Mutating a minibinder against a CheW-like protein

The target is a CheW-like domain-containing protein from Nitrospirota.

Here is its sequence: MLTEGEEIGRGEDRREMDVEAPEDQKNRRVATADRRHENNRQYATFFLDTHYLGVEVENVQEVFTAKAMTPVPLSDPMIAGLINLRGHIIMTIDLRRRLGFDDRPPEDEVMSIVVRTSDGPVNLLVDRIGDVIEVRPDLFESSPPTLESRLKASIDGVYKLEDSLLLALNTELASEVI

And here is the starting minibinder: MSKKKEKYQEALKKLFKILRRFPGKDPEELIKELLEFIKEFKEENKGDPDAEEVVELLEEFIEIIIPLFNEEQ

Backbone model:
């Protein structure tokens, strides 16, 4: 569901929104909204290595450059540590490790996406933040059978976009620490 | 993996679940729930020397949590 035009990333299809200022030009497109736009999903997207993933924007609480974390001794390697986010102690998951990727180069900057789950918020470490995009539900497909098993087990499926494949991360499954 | 490490990992998962599900910001309430879990773990594993070492590690987890409340981000 579109609530604000600014929540839609900088995709090529958003060039109308680059036009500064005349409210009527911006609103013309919104005022004639197709019912298909009402059913669209908005994804906050990110990258892990060469893969393009996303979580629904409604589940995203915060995005920021990853900060120092308090390690938990002898925890599973996918647990990067704990942070205090505005008074809440939040577990941090290293998504590369959780999903079976090699570790990123140590000098690379790391981004955090804090997501709501049924068991409370979780901080996910990702390589970099992508655009917020809107996807049509009819572009959704089941996971390709060639995906690696850990990754496949943690996604709901994929959206076939014009230039890429967006993997829809299942935040409940990805946040289950085994 | 040793049985002790596995036992610690399983207990730690349960502590993480308590931490994640905790709705408030009151440190005293969270610490109380974590300590109650450790107390139950001790009772369930009474007499097991590996469990005594696991309890020490779980108490260290709580000691990590306490100062973290003062490190808001």
């Amino acid at each position: 569901m579109l609530t604000e035009g600014e929540e839609i990333g900088r995709g090529e299809d958003r060039r109308e929104m680059d036009v500064e200022a005349p409210e009527d030009q911006k609103n013309r497109r919104v005022a004639t909204a197709d019912r298909r736009h009402e059913n669209n999903r908005q994804y906050a997207t990110f990258f892990l290595d060469t893969h393009y993933l996303g979580v629904e924007v409604e589940n995203v609480q915060e995005v920021f450059t990853a900060k120092a974390m308090t390690p938990v001794p002898l925890s599973d390697p996918m647990i990067a540590g704990l942070i205090n986010l505005r008074g809440h102690i939040i577990m941090t998951i290293d998504l590369r490790r959780r999903l079976g990727f090699d570790d990123r180069p140590p000098e690379d900057e790391v981004m955090s996406i804090v997501v709501r789950t049924s068991d409370g918020p979780v901080n996910l470490l990702v390589d970099r933040i992508g655009d917020v995009i809107e996807v049509r539900p009819d572009l959704f497909e089941s996971s390709p059978p060639t995906l690696e098993s850990r990754l496949k087990a943690s996604i709901d499926g994929v959206y076939k976009l014009e230039d890429s494949l967006l993997l829809a991360l299942n935040t409940e499954l990805a946040s289950e620490v085994i | 993996m040793s049985k002790k490490k596995e036992k610690y990992q399983e207990a730690l998962k349960k502590l993480f679940k308590i931490l994640r599900r905790f709705p408030g910001k009151d440190p005293e309430e969270l610490i109380k729930e974590l300590l109650e879990f450790i107390k139950e773990f001790k009772e369930e594993n009474k007499g097991d020397p590996d469990a005594e070492e696991v309890v020490e590690l779980l108490e260290e987890f709580i000691e990590i949590i306490i100062p973290l409340f003062n490190e808001e981000q």

Every structure and outcome we discuss is a prediction model's view of the interface, and none is a laboratory measurement.

Our first mutant carries R21->N and F61->M. In the starting binder, our baseline, R21 on helix 1 forms a salt bridge with target D119, while F61 on helix 3 rests against target V72. Predicted affinity falls. The methionine still reaches V72 and adds target P73, but the short, neutral asparagine only grazes D119. The lost charge pair is a plausible cause, though the mutations arrive together. We keep the baseline.

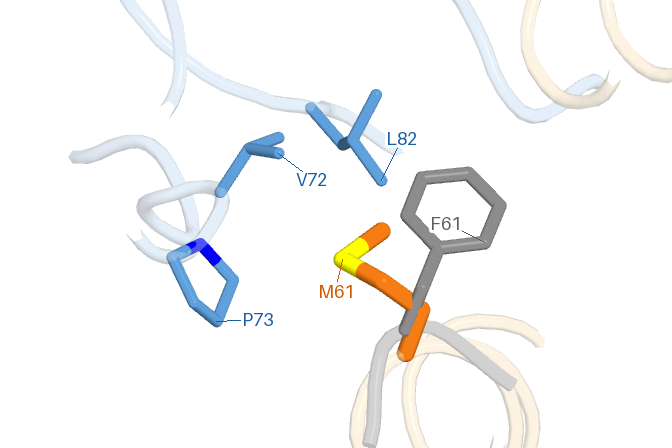
F61->M beside target V72, P73 and L82, with the old side chain gray, the new one orange and target residues blue. Dashes in these pictures mark polar contacts in a single prediction; the text goes by what most predictions agree on, which may be fewer bonds.

Next come F16->L and E72->W. F16, on helix 1, lies against target V72, I79 and M91. E72, in the binder's tail, touches target N84 and R86 and hydrogen-bonds to the backbone of G87. The predicted effect is neutral, so neither is kept. Leucine retains only M91, and tryptophan finds no lasting partner. Binder F61 picks up target L82, which may partly compensate.

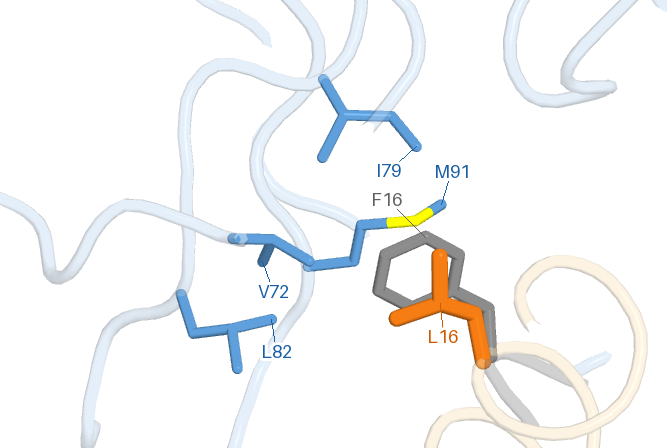
F16->L among target V72, I79, L82 and M91.

Now take F16->M with L19->D, a turn further along helix 1, where the leucine touches target I89. This mutant is predicted to bind far more weakly. Methionine contacts target L82 and M91, while aspartate hardly reaches H88 and I89. Since position 16 has just tolerated leucine, suspicion falls on the aspartate: a charge is costly to place against a hydrophobic surface.

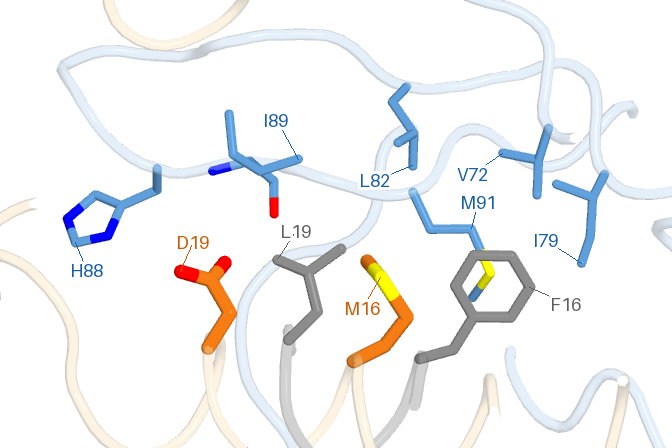
F16->M and L19->D with target V72, I79, L82, H88, I89 and M91.

P23->T and P67->A replace two prolines. P23, in the loop after helix 1, brushes target H88, and P67, in helix 3, has no stable target contact. Predicted affinity rises, and this becomes the baseline. Neither new residue holds on to the target, but binder I65 now meets target I89, while binder K25 lets go of target R86, G87 and H88. Proline restricts the backbone and disrupts helices, so the binder may settle better without them. We cannot say which replacement matters.

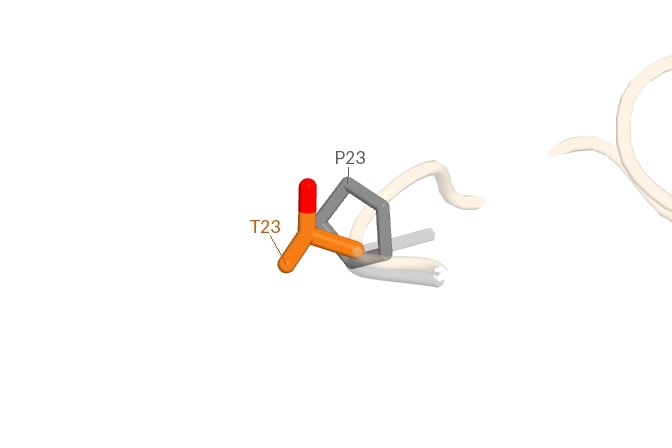
P23->T, with no target residue close enough to draw.

On that baseline we try Q9->R and D48->N. Q9, on helix 1, hydrogen-bonds to the backbone of target L74, and D48 is a loop residue with no regular partner on the target. By the model, the mutant is about as likely to bind as before. Arginine bonds to the backbones of both target L74 and S75, but the added bond brings no evident benefit in this pairing, and the baseline stands.

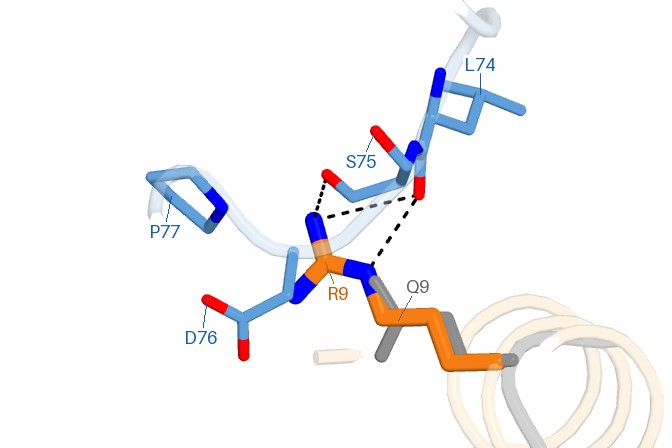
Q9->R beside target L74, S75, D76 and P77.

What about R20->W and L68->Y? R20, on helix 1, lies against target M91 and D119 and hydrogen-bonds to T117 and S175. L68, on helix 3, nestles among target T70, L82 and I89, its backbone bonding to N84. The predicted effect is strongly negative. Tryptophan finds hydrophobic partners, including target M91, I93 and V122, but loses the hydrogen bonds, and tyrosine touches only N84. The binder shifts, and its Y8 and Q9 lose their bonds to target P73 and L74. Either ring may be too bulky for the original fit.

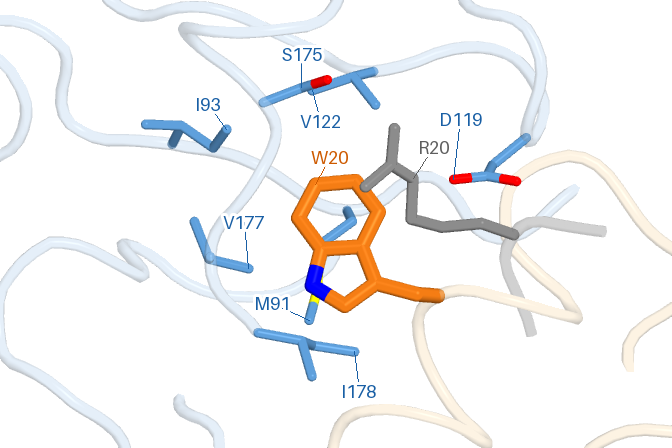
R20->W amid target M91, I93, D119, V122, S175, V177 and I178.

The next mutant combines K5->V with Q9->R. Early in helix 1, K5 only skims target L74, whose backbone Q9 bonds to. This design is predicted to bind more tightly, and both mutations join the baseline. Valine also just skims L74, while arginine bonds to the backbones of target L74 and S75 and leans on S75. The same arginine gave no gain alongside D48->N, so the valine or the combination may matter, although valine's contacts do not show why.

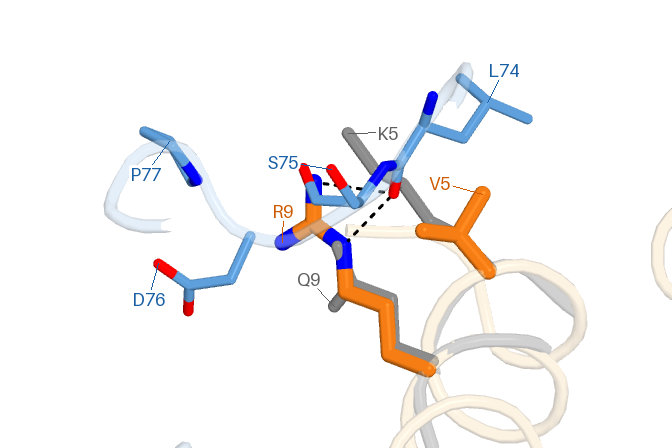
Q9->R and K5->V near target L74, S75, D76 and P77.

We turn to R20->M and I65->V. R20 supplies the hydrogen bonds to target T117 and S175, and I65, on helix 3, sits against target I89. By the score, the mutant is far inferior. Methionine touches only target V122, and the shorter valine scarcely reaches L82 and I89. The binder moves, breaking the bonds from its Y8 and R9 to target P73 and L74. Loosening both helices at once may be what lets it slide.

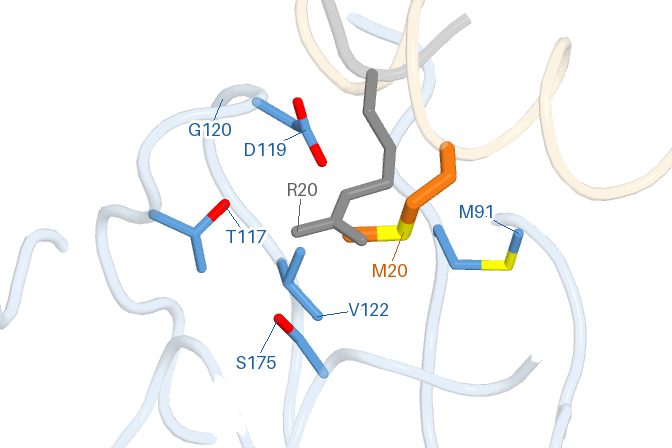
R20->M with target M91, T117, D119, G120, V122 and S175.

Consider R9->Y with F69->T. R9 holds the backbone of target L74 and S75, while F69, at the end of helix 3, contacts target I89. Predicted affinity falls sharply. Tyrosine makes no persistent contact, and threonine still touches I89 but has much less hydrophobic surface to offer. The missing backbone bonds, the thinner packing or both could be responsible.

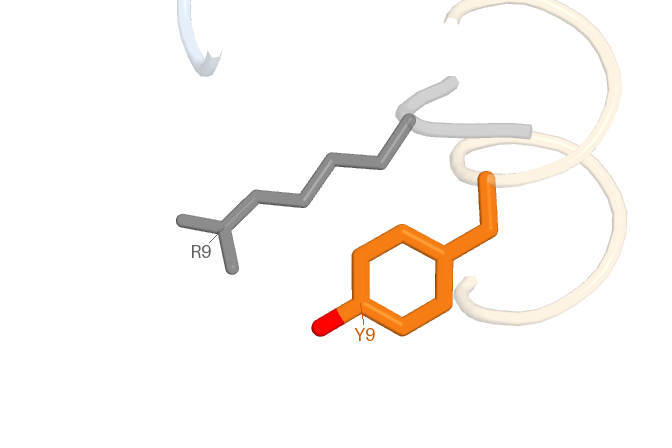
R9->Y, with the old binder laid onto the new pose and no target residue near enough to draw.

Then we have K13->A and F22->N. K13, on helix 1, lies along target V177 and I178, and the loop residue F22 has no settled contact. Predicted affinity holds about level, and we keep the baseline. Alanine only grazes V177, while binder T23 gains contacts with target H88 and P121. Either the lysine's packing is worth little or those gains offset its loss.

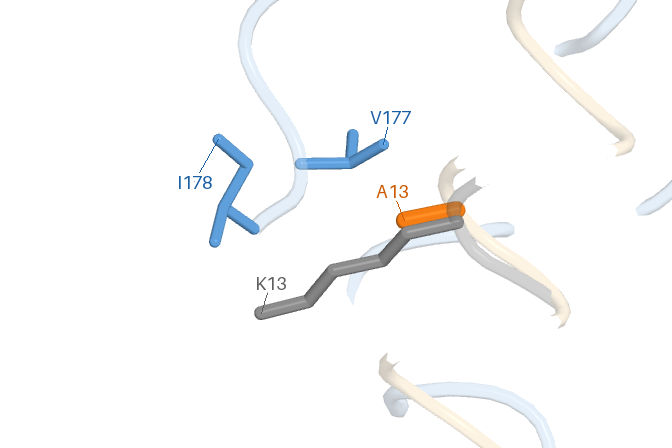
K13->A beside target V177 and I178.

K25->E reverses a loop charge, and its companion V54->I enlarges a side chain in helix 3. Neither original residue engages the target consistently in this baseline. The mutant is comparable by the score and is not adopted. The replacements stay out of the interface too, which probably explains the tolerance, though binder I64 picks up target T70.

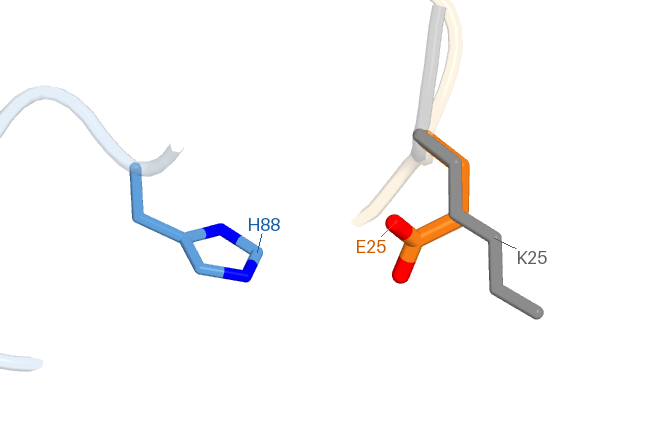
K25->E with target H88.

Our next pair is A51->V, in helix 3, and E72->G, in the tail. A51 has no lasting target contact, and by now neither does E72. The model finds binding about equally likely, so the baseline stays. Valine remains off the interface, and glycine just brushes target N84. Together with the earlier tryptophan, this suggests that the binder's glutamate at 72 contributes little.

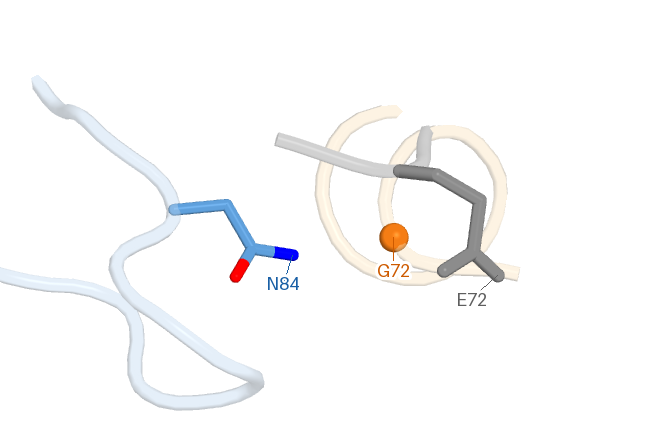
E72->G near target N84.

Now two familiar mutations meet, F16->L and R20->M. F16 covers target V72, I79 and M91, and R20 touches target M91 and D119 while bonding to T117 and S175. Predicted affinity is essentially unchanged, and neither is carried forward. Leucine keeps M91, and methionine keeps M91 and D119 without the hydrogen bonds. A long, flexible side chain can apparently stand in for arginine here. That points to I65->V, or its combination with methionine, as the source of the earlier large drop.

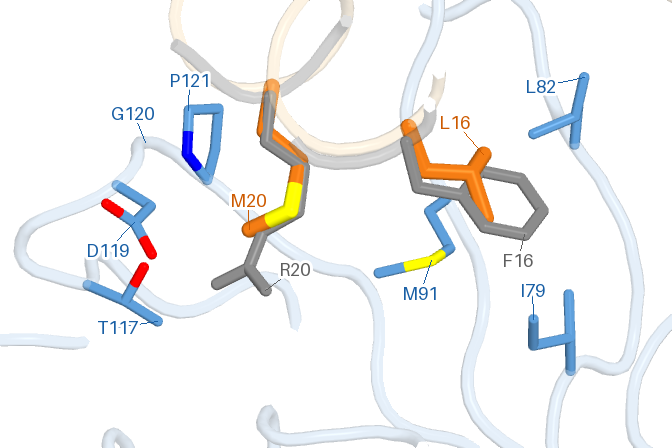
R20->M and F16->L among target I79, L82, M91, T117 and D119.

Staying on helix 1, we try K17->E and R20->N. Both original residues are positively charged and near target D119, with K17 glancing off it and R20 lying against it. The predicted effect is negative. Glutamate has no stable contact, asparagine keeps only D119, and binder R21 loses its salt bridge. Asparagine may be too short to reach target M91, and the shift toward negative charge probably suits D119 poorly.

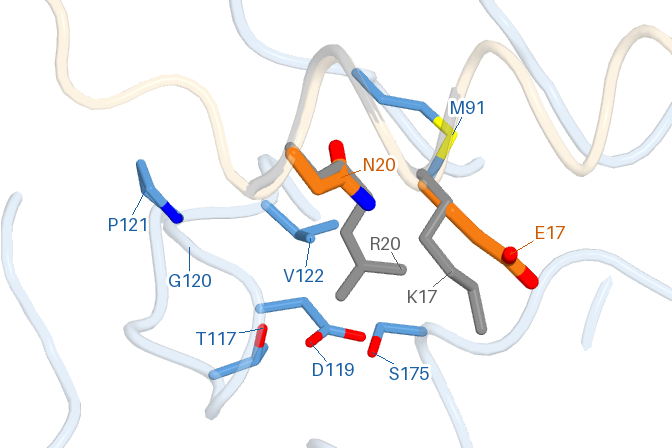
R20->N and K17->E with target M91, T117, D119, V122 and S175.

R9->L and L19->W alter the arginine that bonds to target L74 and S75 and the leucine that meets target I89. This mutant is much less likely to bind, by the model. It cannot be placed on the target with confidence, so we have no new contacts to interpret. On chemical grounds, leucine's side chain cannot replace arginine's hydrogen bonds, and tryptophan might crowd I89.

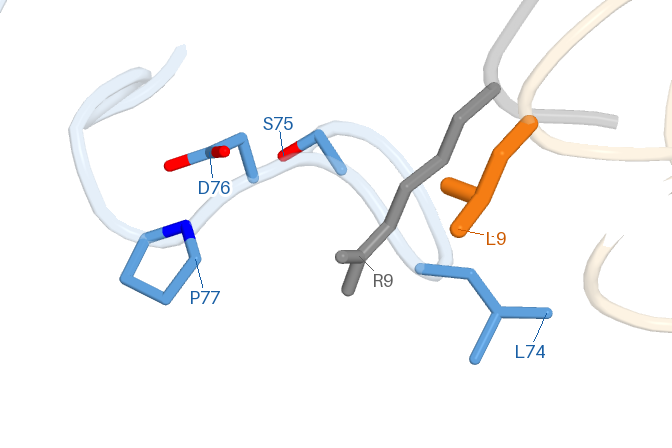
R9->L with target L74, S75, D76 and P77.

Take R21->Y together with L68->F. R21 pairs with target D119, and L68 fits among target T70, L82 and I89. The design is predicted to bind more weakly. Tyrosine makes only faint contact with D119, phenylalanine touches just target N84, and the binder shifts, losing its backbone-directed bonds to target P73 and L74. Both aromatic replacements at 68 come with a shift, which hints that leucine's shape matters, though neither is tested alone.

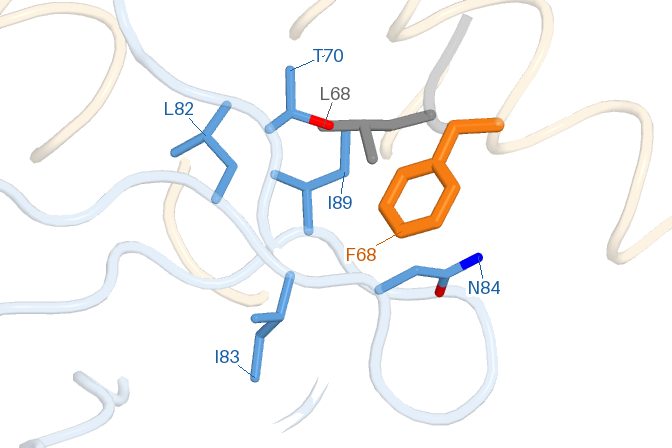
L68->F among target T70, L82, I83, N84 and I89.

R9->K and R21->N replace the arginines that hold the target's L74 and S75 backbone and its D119, respectively. The mutant is inferior by the score. Lysine keeps the charge yet scarcely touches L74, perhaps because it lacks arginine's broad, hydrogen-bonding tip. Asparagine again gives up the salt bridge. Since our first mutant also fell with R21->N, we cannot tell how much the lysine costs.

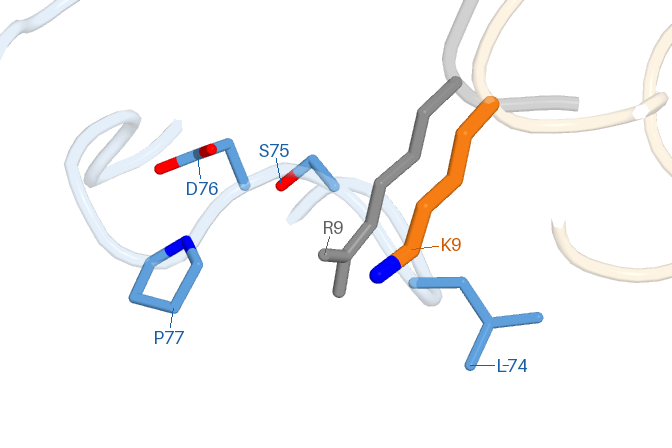
R9->K beside target L74, S75, D76 and P77.

In another mutant, K13->N accompanies E59->K. K13 rests on target V177 and I178, while E59, on helix 3, has no regular target partner. The predicted effect is negligible, and the baseline remains. Asparagine trades the packing for a hydrogen bond to the V177 backbone, and the new lysine stays off the interface. Once more, binder position 13 looks accommodating.

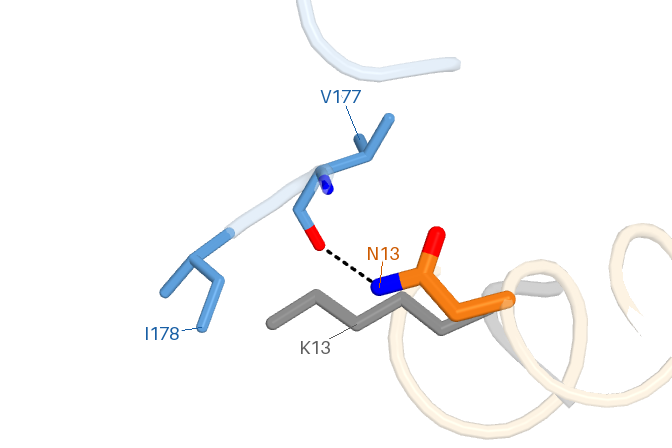
K13->N next to target V177 and I178.

The best design overall therefore carries K5->V, Q9->R, P23->T and P67->A. It is far superior to the start by the score, and its interface is predicted with confidence.

Here is its sequence: MSKKVEKYREALKKLFKILRRFTGKDPEELIKELLEFIKEFKEENKGDPDAEEVVELLEEFIEIIIALFNEEQ

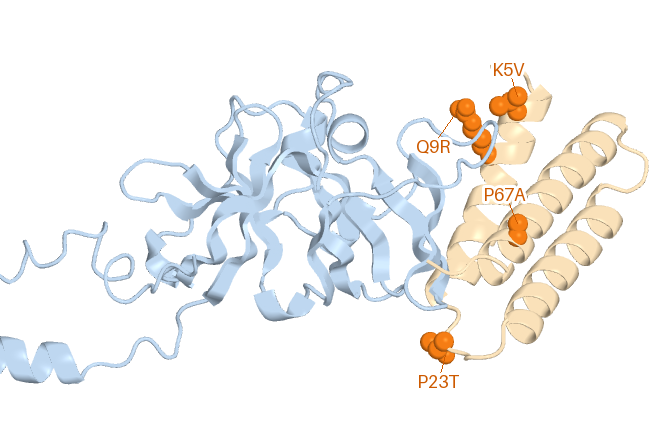
The whole final complex, with the target pale blue, the binder pale orange and the side chains that differ from the start as orange spheres.

So what does this target want? The predictions favor a hydrophobic face built from two helices. Binder L12, F16 and F61 gather around target V72, while binder L19, I65, L68 and F69 surround target I89. Position 16 accepts leucine, but the group around I89 seems more particular: mutants with aspartate or tryptophan at 19, valine at 65, an aromatic ring at 68 or threonine at 69 all lose predicted affinity.

Around that face, the predictions favor polar anchors. Binder Y8 and R9 hydrogen-bond to the target backbone from P73 to S75, and binder R21 pairs with target D119. Every mutant that replaces R21, or replaces R9 once it is installed, fares worse. Binder position 20 appears to suit a long, flexible side chain, arginine or in one setting methionine, over tryptophan or asparagine. The predictions also favor keeping valine at 5 and leaving out the prolines at 23 and 67, while positions 13 and 72 allow variety. Because the mutations all come in pairs, each of these single-position preferences remains an inference.